# Side-chain replacements in a nanobody against a response regulator

The target is a response regulator from Alphaproteobacteria, possibly a single domain of the protein.

Target sequence: MDDEPAAEMARFFQTAIIVEDDALISDDLAAMCAEFGVRVLSVHRSADDATAAITRDRPDYVLMDVRIRGKRDGIDIANAVHAAGVESRIVYITASTEGATLDRIEADHPYRVLIKPIAPDDLAAALRLQGGAGGPGGPPA

Starting nanobody, numbered sequentially rather than by an antibody scheme: DVQLQASGGGSVQAGGSLRLSCVASQNLDDLNFLGWYRQVPGSQRERVALILQDFTQYAGSVEGRFTISRDNAKNSIYLQMNNLKPEDSAVYYCRATRLGEYWGQGTQVTVSS

The two are predicted to dock like this:
């Protein structure tokens, strides 16, 4: 049995890495990605692990919580991966509306910013997923 | 590439009202920070109002008098300016961000005493 799997089609799925230290939130984000057909490559709770994984695996998206435990936050991770030449689309996820935090996010010129709690439709839109079927009778976008 | 068209400026006496409009070339849900800035000649642009999803923030000098809002169906953001003062006279610019920043051409507001 020398059948190669259909591995050539694996690249048709979009990929994501999740950076979130709250297990309930990361599980919820992963479940939403699975429903959307977005493959979650890994989930990380620390800046060092996340930076290494994003730099190596270069996902299509990074779902990046701004506040994580440790000295470095999600914005620091984004800066590090940008400096490494990674072109992943950063989707910031933040509970904070403090002006200084928002100013730091804005200065990164991110692909998308979502304020917690995250609704599935908002995440789907951020990942450029159609909200309904493209055929007749689908819900409007 | 996002294009923004600002309109609604004009001349008004102090105490009057104006409503600025800014139409975006894309769905507002595809943009991040939306806002209004103003500039008096010889000064830096200052942020007047910001909206991100449902969150709004205002400069202290306009809080209580100005209201930023959005209408996703019209791809538009607005600045309702009430109780206008001569110091509100400026060129007003709308701004949007996504992987960069985009500015409208500006619309002149002139408030006379």
């Amino acid at each position: 049995m020398d059948d190669e799997p259909a591995a050539e089609m694996a690249r048709f799925f979009q990929t994501a890495i999740i950076v979130e230290d709250d297990a309930l939130i990361s599980d919820d984000l992963a479940a939403m990605c699975a429903e959307f057909g977005v493959r979650v490559l890994s989930v990380h709770r620390s800046a060092d692990d996340a930076t290494a994984a994003i730099t190596r695996d270069r996902p299509d998206y990074v779902l990046m919580d701004v506040r994580i435990r440790g000295k470095r936050d999600g914005i620091d991770i984004a800066n590090a991966v940008h400096a490494a030449g990674v072109e992943s689309r950063i989707v910031y996820i933040t509970a904070s509306t403090e002006g200084a935090t928002l100013d730091r996010i804005e200065a990164d010129h991110p692909y998308r910013v979502l304020i917690k709690p995250i609704a599935p439709d908002d995440l789907a839109a951020a990942l450029r997923l159609q909200g309904g079927a493209g055929g007749p009778g689908g819900p409007p976008a | 590439d996002v294009q923004l068209q600002a309109s609604g400026g004009g001349s008004v006496q102090a105490g009057g009202s104006l409503r600025l409009s800014c139409v975006a070339s894309q769905n507002l849900d595809d943009l991040n920070f939306l806002g209004w800035y103003r500039q008096v000649p010889g000064s830096q642009r200052e942020r007047v109002a910001l909206i991100l999803q449902d969150f709004t923030q205002y400069a202290g000098s306009v809080e209580g008098r100005f209201t930023i809002s959005r209408d996703n169906a019209k791809n538009s953001i607005y600045l309702q300016m009430n109780n206008l003062k001569p110091e509100d006279s400026a060129v007003y610019y709308c701004r949007a961000t996504r992987l960069g920043e985009y500015w409208g051409q500006g619309t002149q507001v002139t408030v006379s005493s």

All structures and binding changes described here are computed by a predictive model, not measured.

## CDR1, CDR2 and the target's strand

The first trial is N32Q/G100K/E101Q. The binder's Asn32, in CDR1, hydrogen-bonds to target Arg112 and to the backbone of target Pro110, Tyr111 and Val113. Its Gly100 and Glu101, in CDR3, only graze target His109. These replacements may render the binder far less potent than the parent sequence, meaning the best design so far.

The model cannot place the variant reliably. Glutamine's extra methylene could push the amide past its backbone partners, although the CDR3 changes may also contribute.

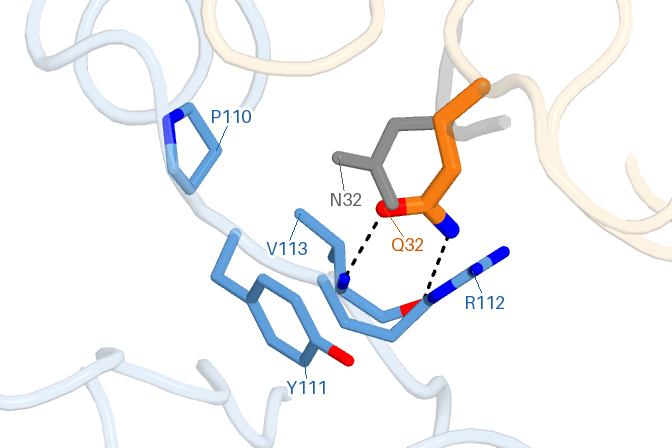
N32Q is shown with target Pro110 through Val113, with the old side chain gray, the new one orange and target residues blue. Here and below, any dashes link polar atoms that lie close in one sampled model; the discussion ignores those that don't recur across predictions.

Next, L52Y changes a CDR2 leucine that rests against Val113 and Ile115 on the target's strand. Under L52Y, predicted binding is much worse. No dependable bound arrangement emerges, but a plausible reading is that this aliphatic patch accommodates a rigid aromatic ring poorly.

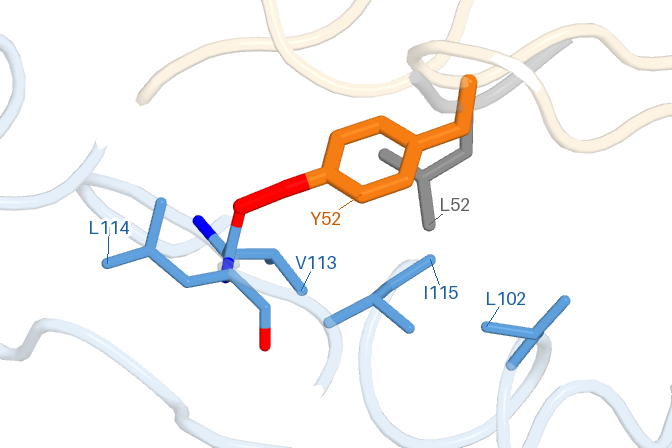
L52Y appears beside target Leu102, Val113, Leu114 and Ile115.

D29S/D30E/L52G alters the same leucine and two CDR1 aspartates. Both engage target Arg112, Asp29 through its own backbone and Asp30 through a salt bridge. The model estimates that the combination greatly diminishes binding, and it leaves the contacts unresolved. Glycine removes the hydrophobic side chain, while glutamate keeps the charge but changes its reach, so either could be costly.

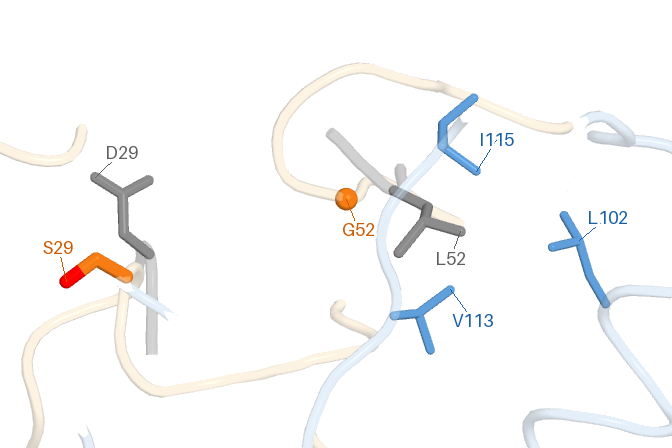
L52G and D29S are shown with target Leu102, Val113 and Ile115.

D29S is then tried alone, at the residue whose backbone bonds to target Arg112. Its predicted affinity probably stays level with that of the parent sequence, which is retained. Serine makes the same bond, as expected for a contact that needs no particular side chain. Elsewhere, binder Arg98 loses its hydrogen bond to target Tyr111 at no evident cost.

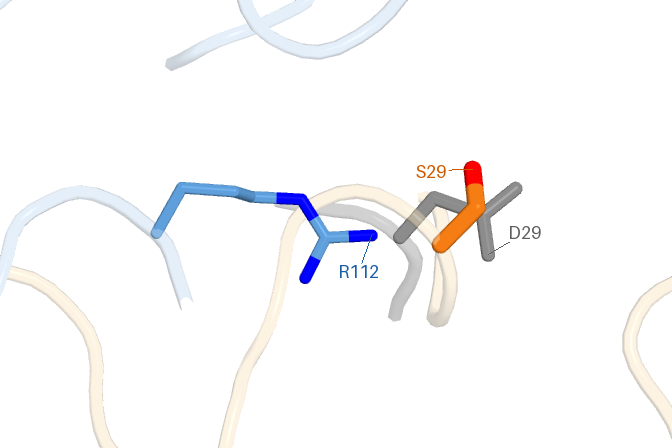
D29S is drawn next to target Arg112.

F33S/L52V/F55Q changes three hydrophobic binder residues. Phe33 lies against target Leu102, Ile105 and Glu106 on a helix, Leu52 meets the strand, and Phe55 touches target Thr97 and Leu102. The binder bearing these replacements is predicted to stick far less well than the parent sequence. Its placement is uncertain. Shrinking all three side chains probably sacrifices buried nonpolar surface, though their shares cannot be separated.

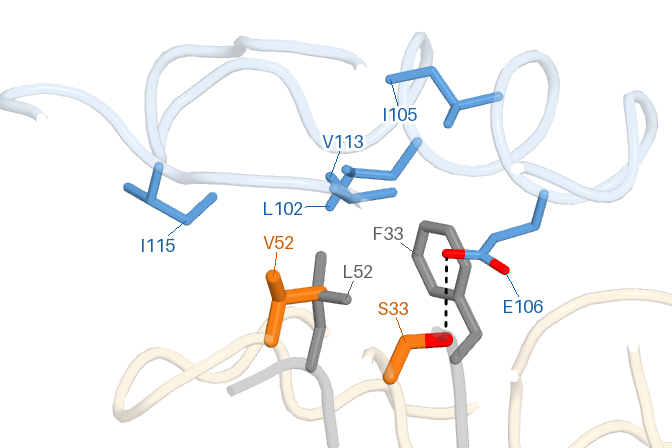
F33S and L52V appear with target Leu102, Ile105, Glu106, Val113 and Ile115.

## CDR3 beside target Tyr111

R98Q replaces a binder arginine that leans on target Tyr111 and hydrogen-bonds to it, while lying close to target Arg112 and Arg128. Relative to the parent sequence, predicted binding improves, and R98Q is carried forward.

Gln98 hydrogen-bonds to the backbone of target Tyr111. The likely benefit is electrostatic: a neutral amide can still make a polar contact without bringing a positive charge near two others.

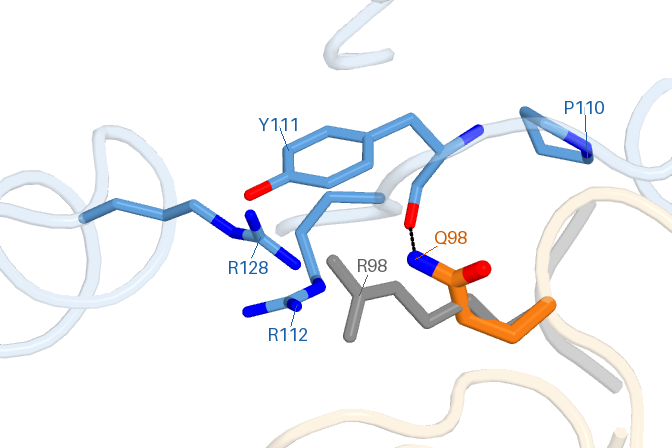
R98Q is shown among target Pro110, Tyr111, Arg112 and Arg128.

## Along the target's helix

F33M/F55L/Q98R replaces the two binder phenylalanines that touch target Leu102, along with the glutamine bonded to the backbone of target Tyr111. The set may leave the binder far less potent than the parent sequence. The model finds no convincing complex. Restoring arginine presumably restores the repulsion, and flexible methionine may cover the helix less well than a ring.

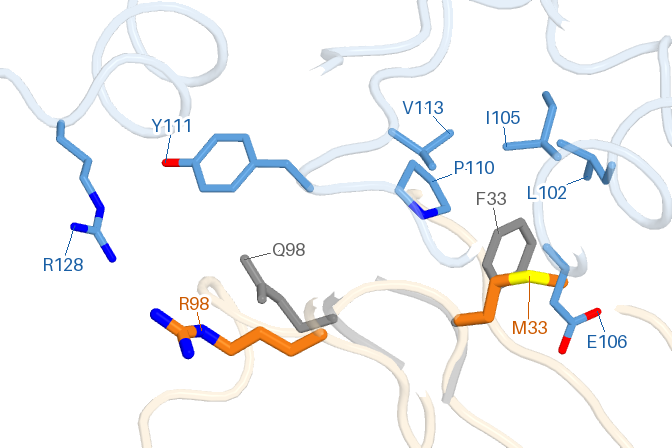
F33M and Q98R are overlaid on the earlier design's pose, near target Leu102, Ile105, Glu106, Tyr111 and Arg128.

In L31F/F55L/G100A, the binder's outgoing Leu31 has no consistent target contact, Phe55 touches target Leu102, and Gly100 skims target His109. Under these replacements, computed binding is far better, and all three join the parent sequence.

Leu55 now nestles against target Thr97 and Ile115, whereas Phe31 and Ala100 make little or no contact. Nearby, binder Gln53 gains packing with target Leu114, binder Gln57 bonds to the backbone of target Thr97, and the binder's own Thr97 bonds to target Glu106. Binder Leu99 and Glu101 lose contacts with target His109.

The loops seem to settle differently, perhaps helped indirectly by Phe31 or Ala100. No single replacement can take the credit, and F55L was also part of the preceding, much weaker variant.

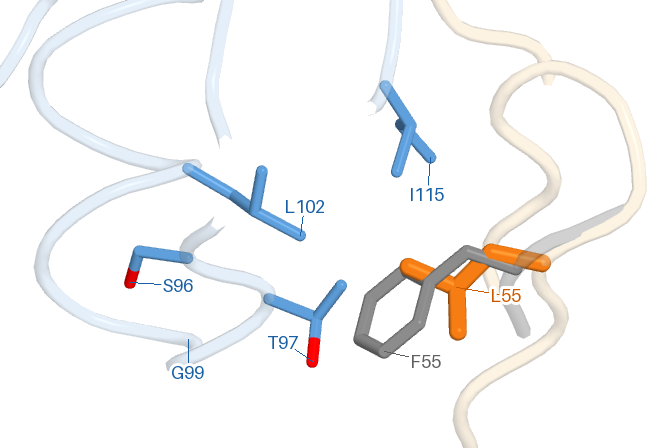
F55L is drawn with target Ser96, Thr97, Gly99, Leu102 and Ile115.

T97G changes the CDR3 threonine that both packs against target Glu106 and hydrogen-bonds to it. The model estimates that this sharply diminishes binding. Gly97 makes no lasting contact, and new packing between binder Arg95 and that glutamate does not compensate. The threonine hydroxyl is probably a valuable partner for the carboxylate, and glycine may also loosen the loop.

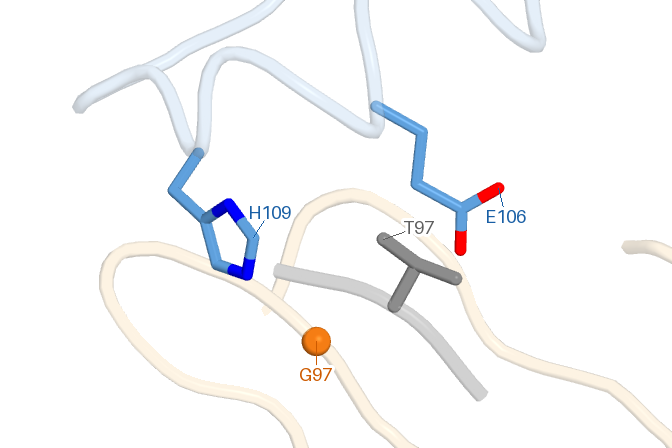
T97G appears beside target Glu106 and His109.

## Around target Arg112 and the neighboring backbone

D29E lengthens the acidic binder residue whose backbone bonds to target Arg112. Modelled affinity probably stays level, and the parent sequence is kept. Glu29 preserves the bond, while binder Phe33 picks up a contact with target Val113. As with serine, the side chain here appears to matter little.

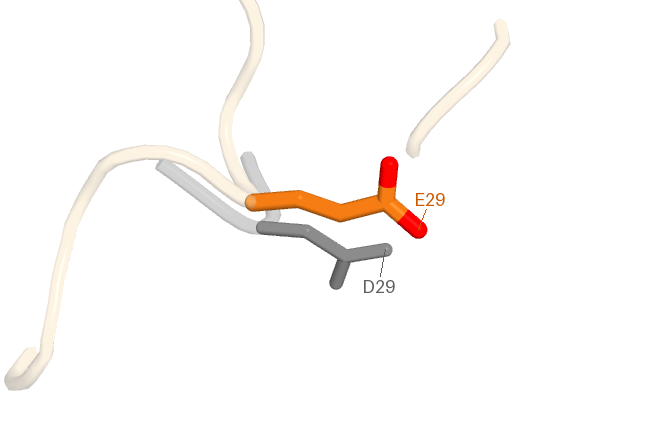
D29E is shown with no target residue close enough to draw.

D29E/Q53Y/Q98F combines that replacement with changes to two binder glutamines. Gln53 lies against target Leu114 and Ile115 and bonds to the latter's backbone, while Gln98 bonds to the backbone of target Tyr111. This binder is expected to hold the target far more weakly than the parent sequence does.

Glu29 keeps its bond. Tyr53 shifts to target Val113 and Leu114, bonding to the Val113 backbone, and Phe98 lies against target Tyr111 and Arg112 without a hydrogen bond. Binder Thr97 also loses its hold on target Glu106. Since D29E alone is neutral, one or both rings probably cause the loss by displacing well-aligned polar contacts.

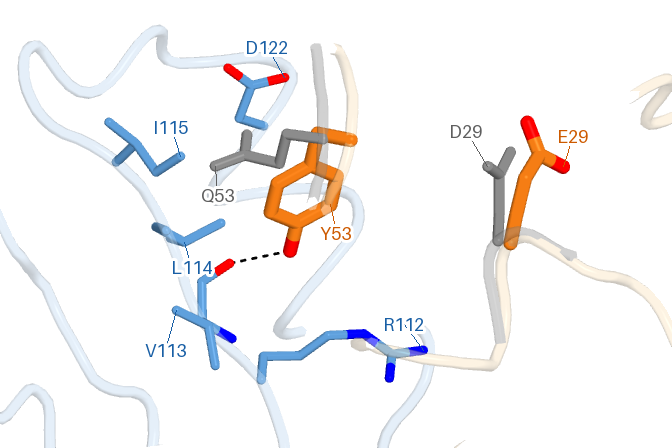
Q53Y and D29E appear with target Arg112 through Ile115 and Asp122.

D29Y/N32Y/L99F puts rings at three binder positions. Asp29 bonds to target Arg112, Asn32 to the surrounding target backbone, and Leu99 rests on target Tyr111. Relative to the parent sequence, predicted binding deteriorates severely. The new contacts cannot be read with confidence, but tyrosine is unlikely to reproduce the compact donor and acceptor pair of asparagine.

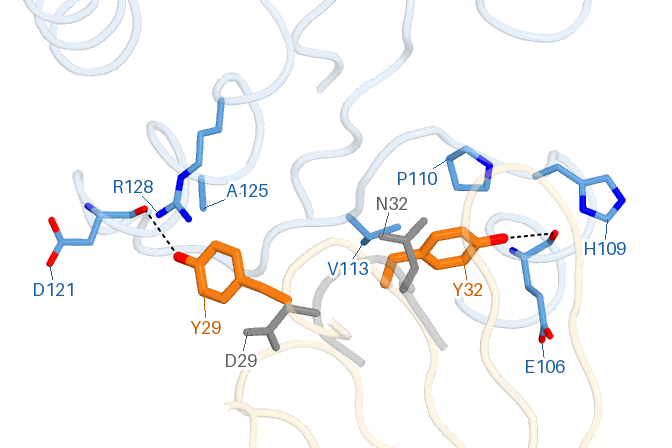
N32Y and D29Y are shown with target residues including Glu106, Pro110, Val113 and Arg128.

The next trial is D30G/N32L/A100S. In the parent sequence, binder Asp30 now forms a salt bridge with target Arg128 and bonds through its backbone to target Arg112. Asn32 holds the target backbone, and Ala100 brushes target His109. The replacements may make the binder much less potent. No reliable complex is obtained. Leucine is about the size of asparagine but its side chain cannot hydrogen-bond, and glycine forfeits the salt bridge, so both are plausible causes.

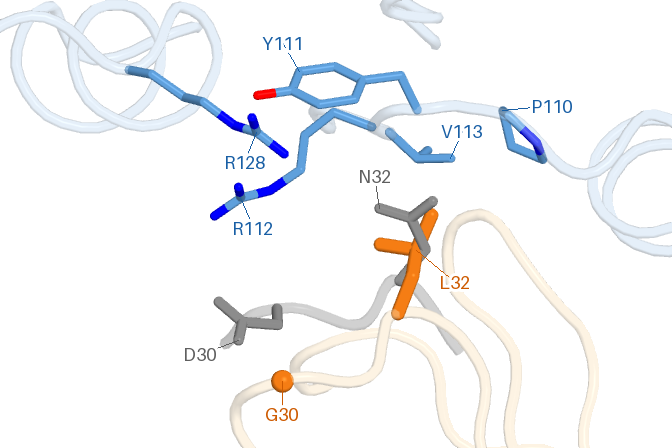
N32L and D30G are drawn near target Pro110 through Val113 and Arg128.

## Between the target's helix and strand

F33L/T97I/Q98L changes binder Phe33, which covers target Ile105 and Glu106, and binder Thr97 and Gln98, which bond to target Glu106 and Tyr111 respectively. Under this set, modelled binding is far worse, with no trustworthy placement. Isoleucine and leucine cannot supply those side-chain hydrogen bonds, and the smaller residue at position 33 may add to the loss.

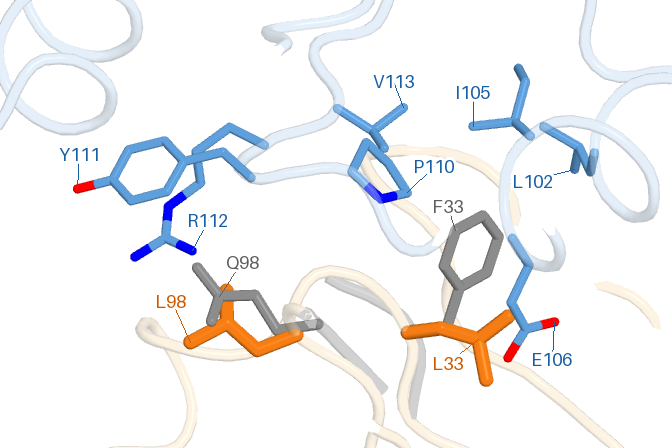
F33L and Q98L are overlaid on the earlier design's pose, beside target Leu102, Ile105, Glu106 and Pro110 through Val113.

D30Q/N32S/F33H alters the CDR1 residues that pair with target Arg128, bond to the target backbone and cover the helix, respectively. The model estimates a large drop in binding and settles on no clear arrangement. Polarity alone is apparently insufficient: glutamine lacks the charge, serine has a shorter reach, and histidine is less hydrophobic than phenylalanine. Any of these could matter.

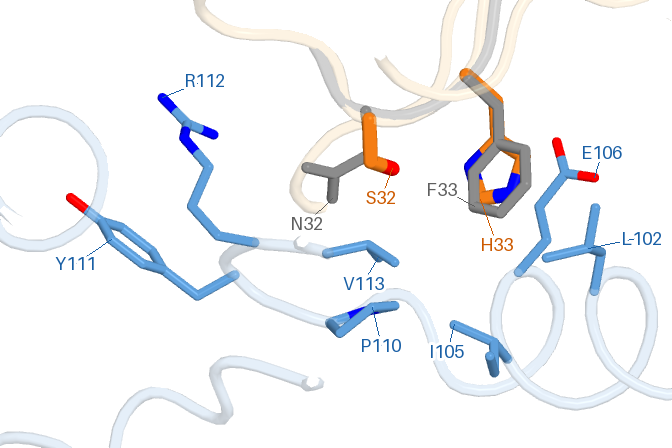
N32S and F33H are overlaid on the earlier design's pose, with target Leu102, Ile105, Glu106 and Pro110 through Val113.

L52F exchanges the binder leucine lying on target Val113 and Ile115 for phenylalanine. Its computed affinity probably sinks far below that of the parent sequence.

Phe52 keeps both contacts and also reaches target Leu102. However, binder Gln53 loses its packing with target Leu114, and its hydrogen bond moves from the backbone of target Ile115 to that of Val113. The ring seems to push its neighbor out of register. Together with L52Y, this points to size and shape as the difficulty, more than to tyrosine's hydroxyl.

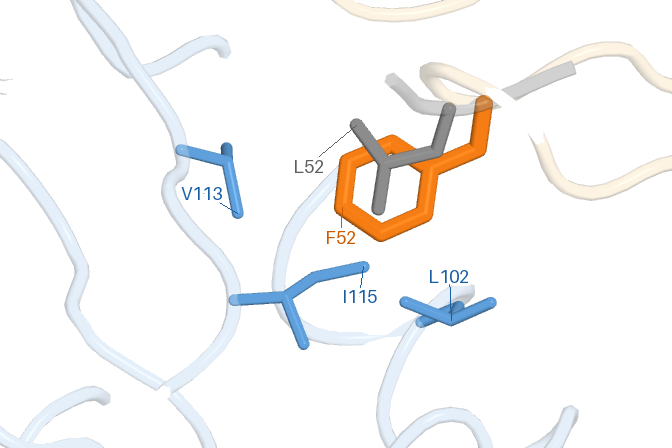
L52F appears with target Leu102, Val113 and Ile115.

## What this target wants from a binder

The best design overall carries L31F/F55L/R98Q/G100A and is predicted to bind far better than the start, with a confidently modelled interface.

Final sequence: DVQLQASGGGSVQAGGSLRLSCVASQNLDDFNFLGWYRQVPGSQRERVALILQDLTQYAGSVEGRFTISRDNAKNSIYLQMNNLKPEDSAVYYCRATQLAEYWGQGTQVTVSS

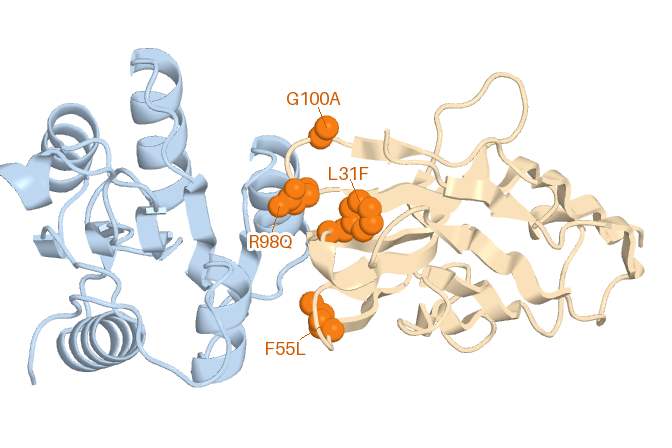
The whole final complex shows the target in pale blue and the binder in pale orange, with side chains that differ from the start as orange spheres.

The predictions favor amides that meet the target's backbone between Pro110 and Ile115, supplied by binder Asn32, Gln53 and Gln98. Around them, they favor closely fitted hydrophobic side chains: Phe33 on the helix, Leu52 and Leu55 against target Ile115, and Leu99 on target Tyr111. Every variant that replaces Asn32 or Phe33 fares much worse in the model, though neither position is changed alone.

The preferred polar contacts complement the target's charges. Binder Arg47 and Arg95, which are never varied, pair with target Asp103 and Glu106. Binder Thr97 offers that glutamate a hydroxyl, and binder Asp30 pairs with target Arg128. Binder position 29 works through its backbone and tolerates serine or glutamate, while Phe31, Leu55 and Ala100 are supported only as a group.

On the binder, the predictions argue against a positive charge at position 98, an aromatic ring at 52, glycine at 97, and trading well-placed hydrogen bonds for hydrophobic bulk.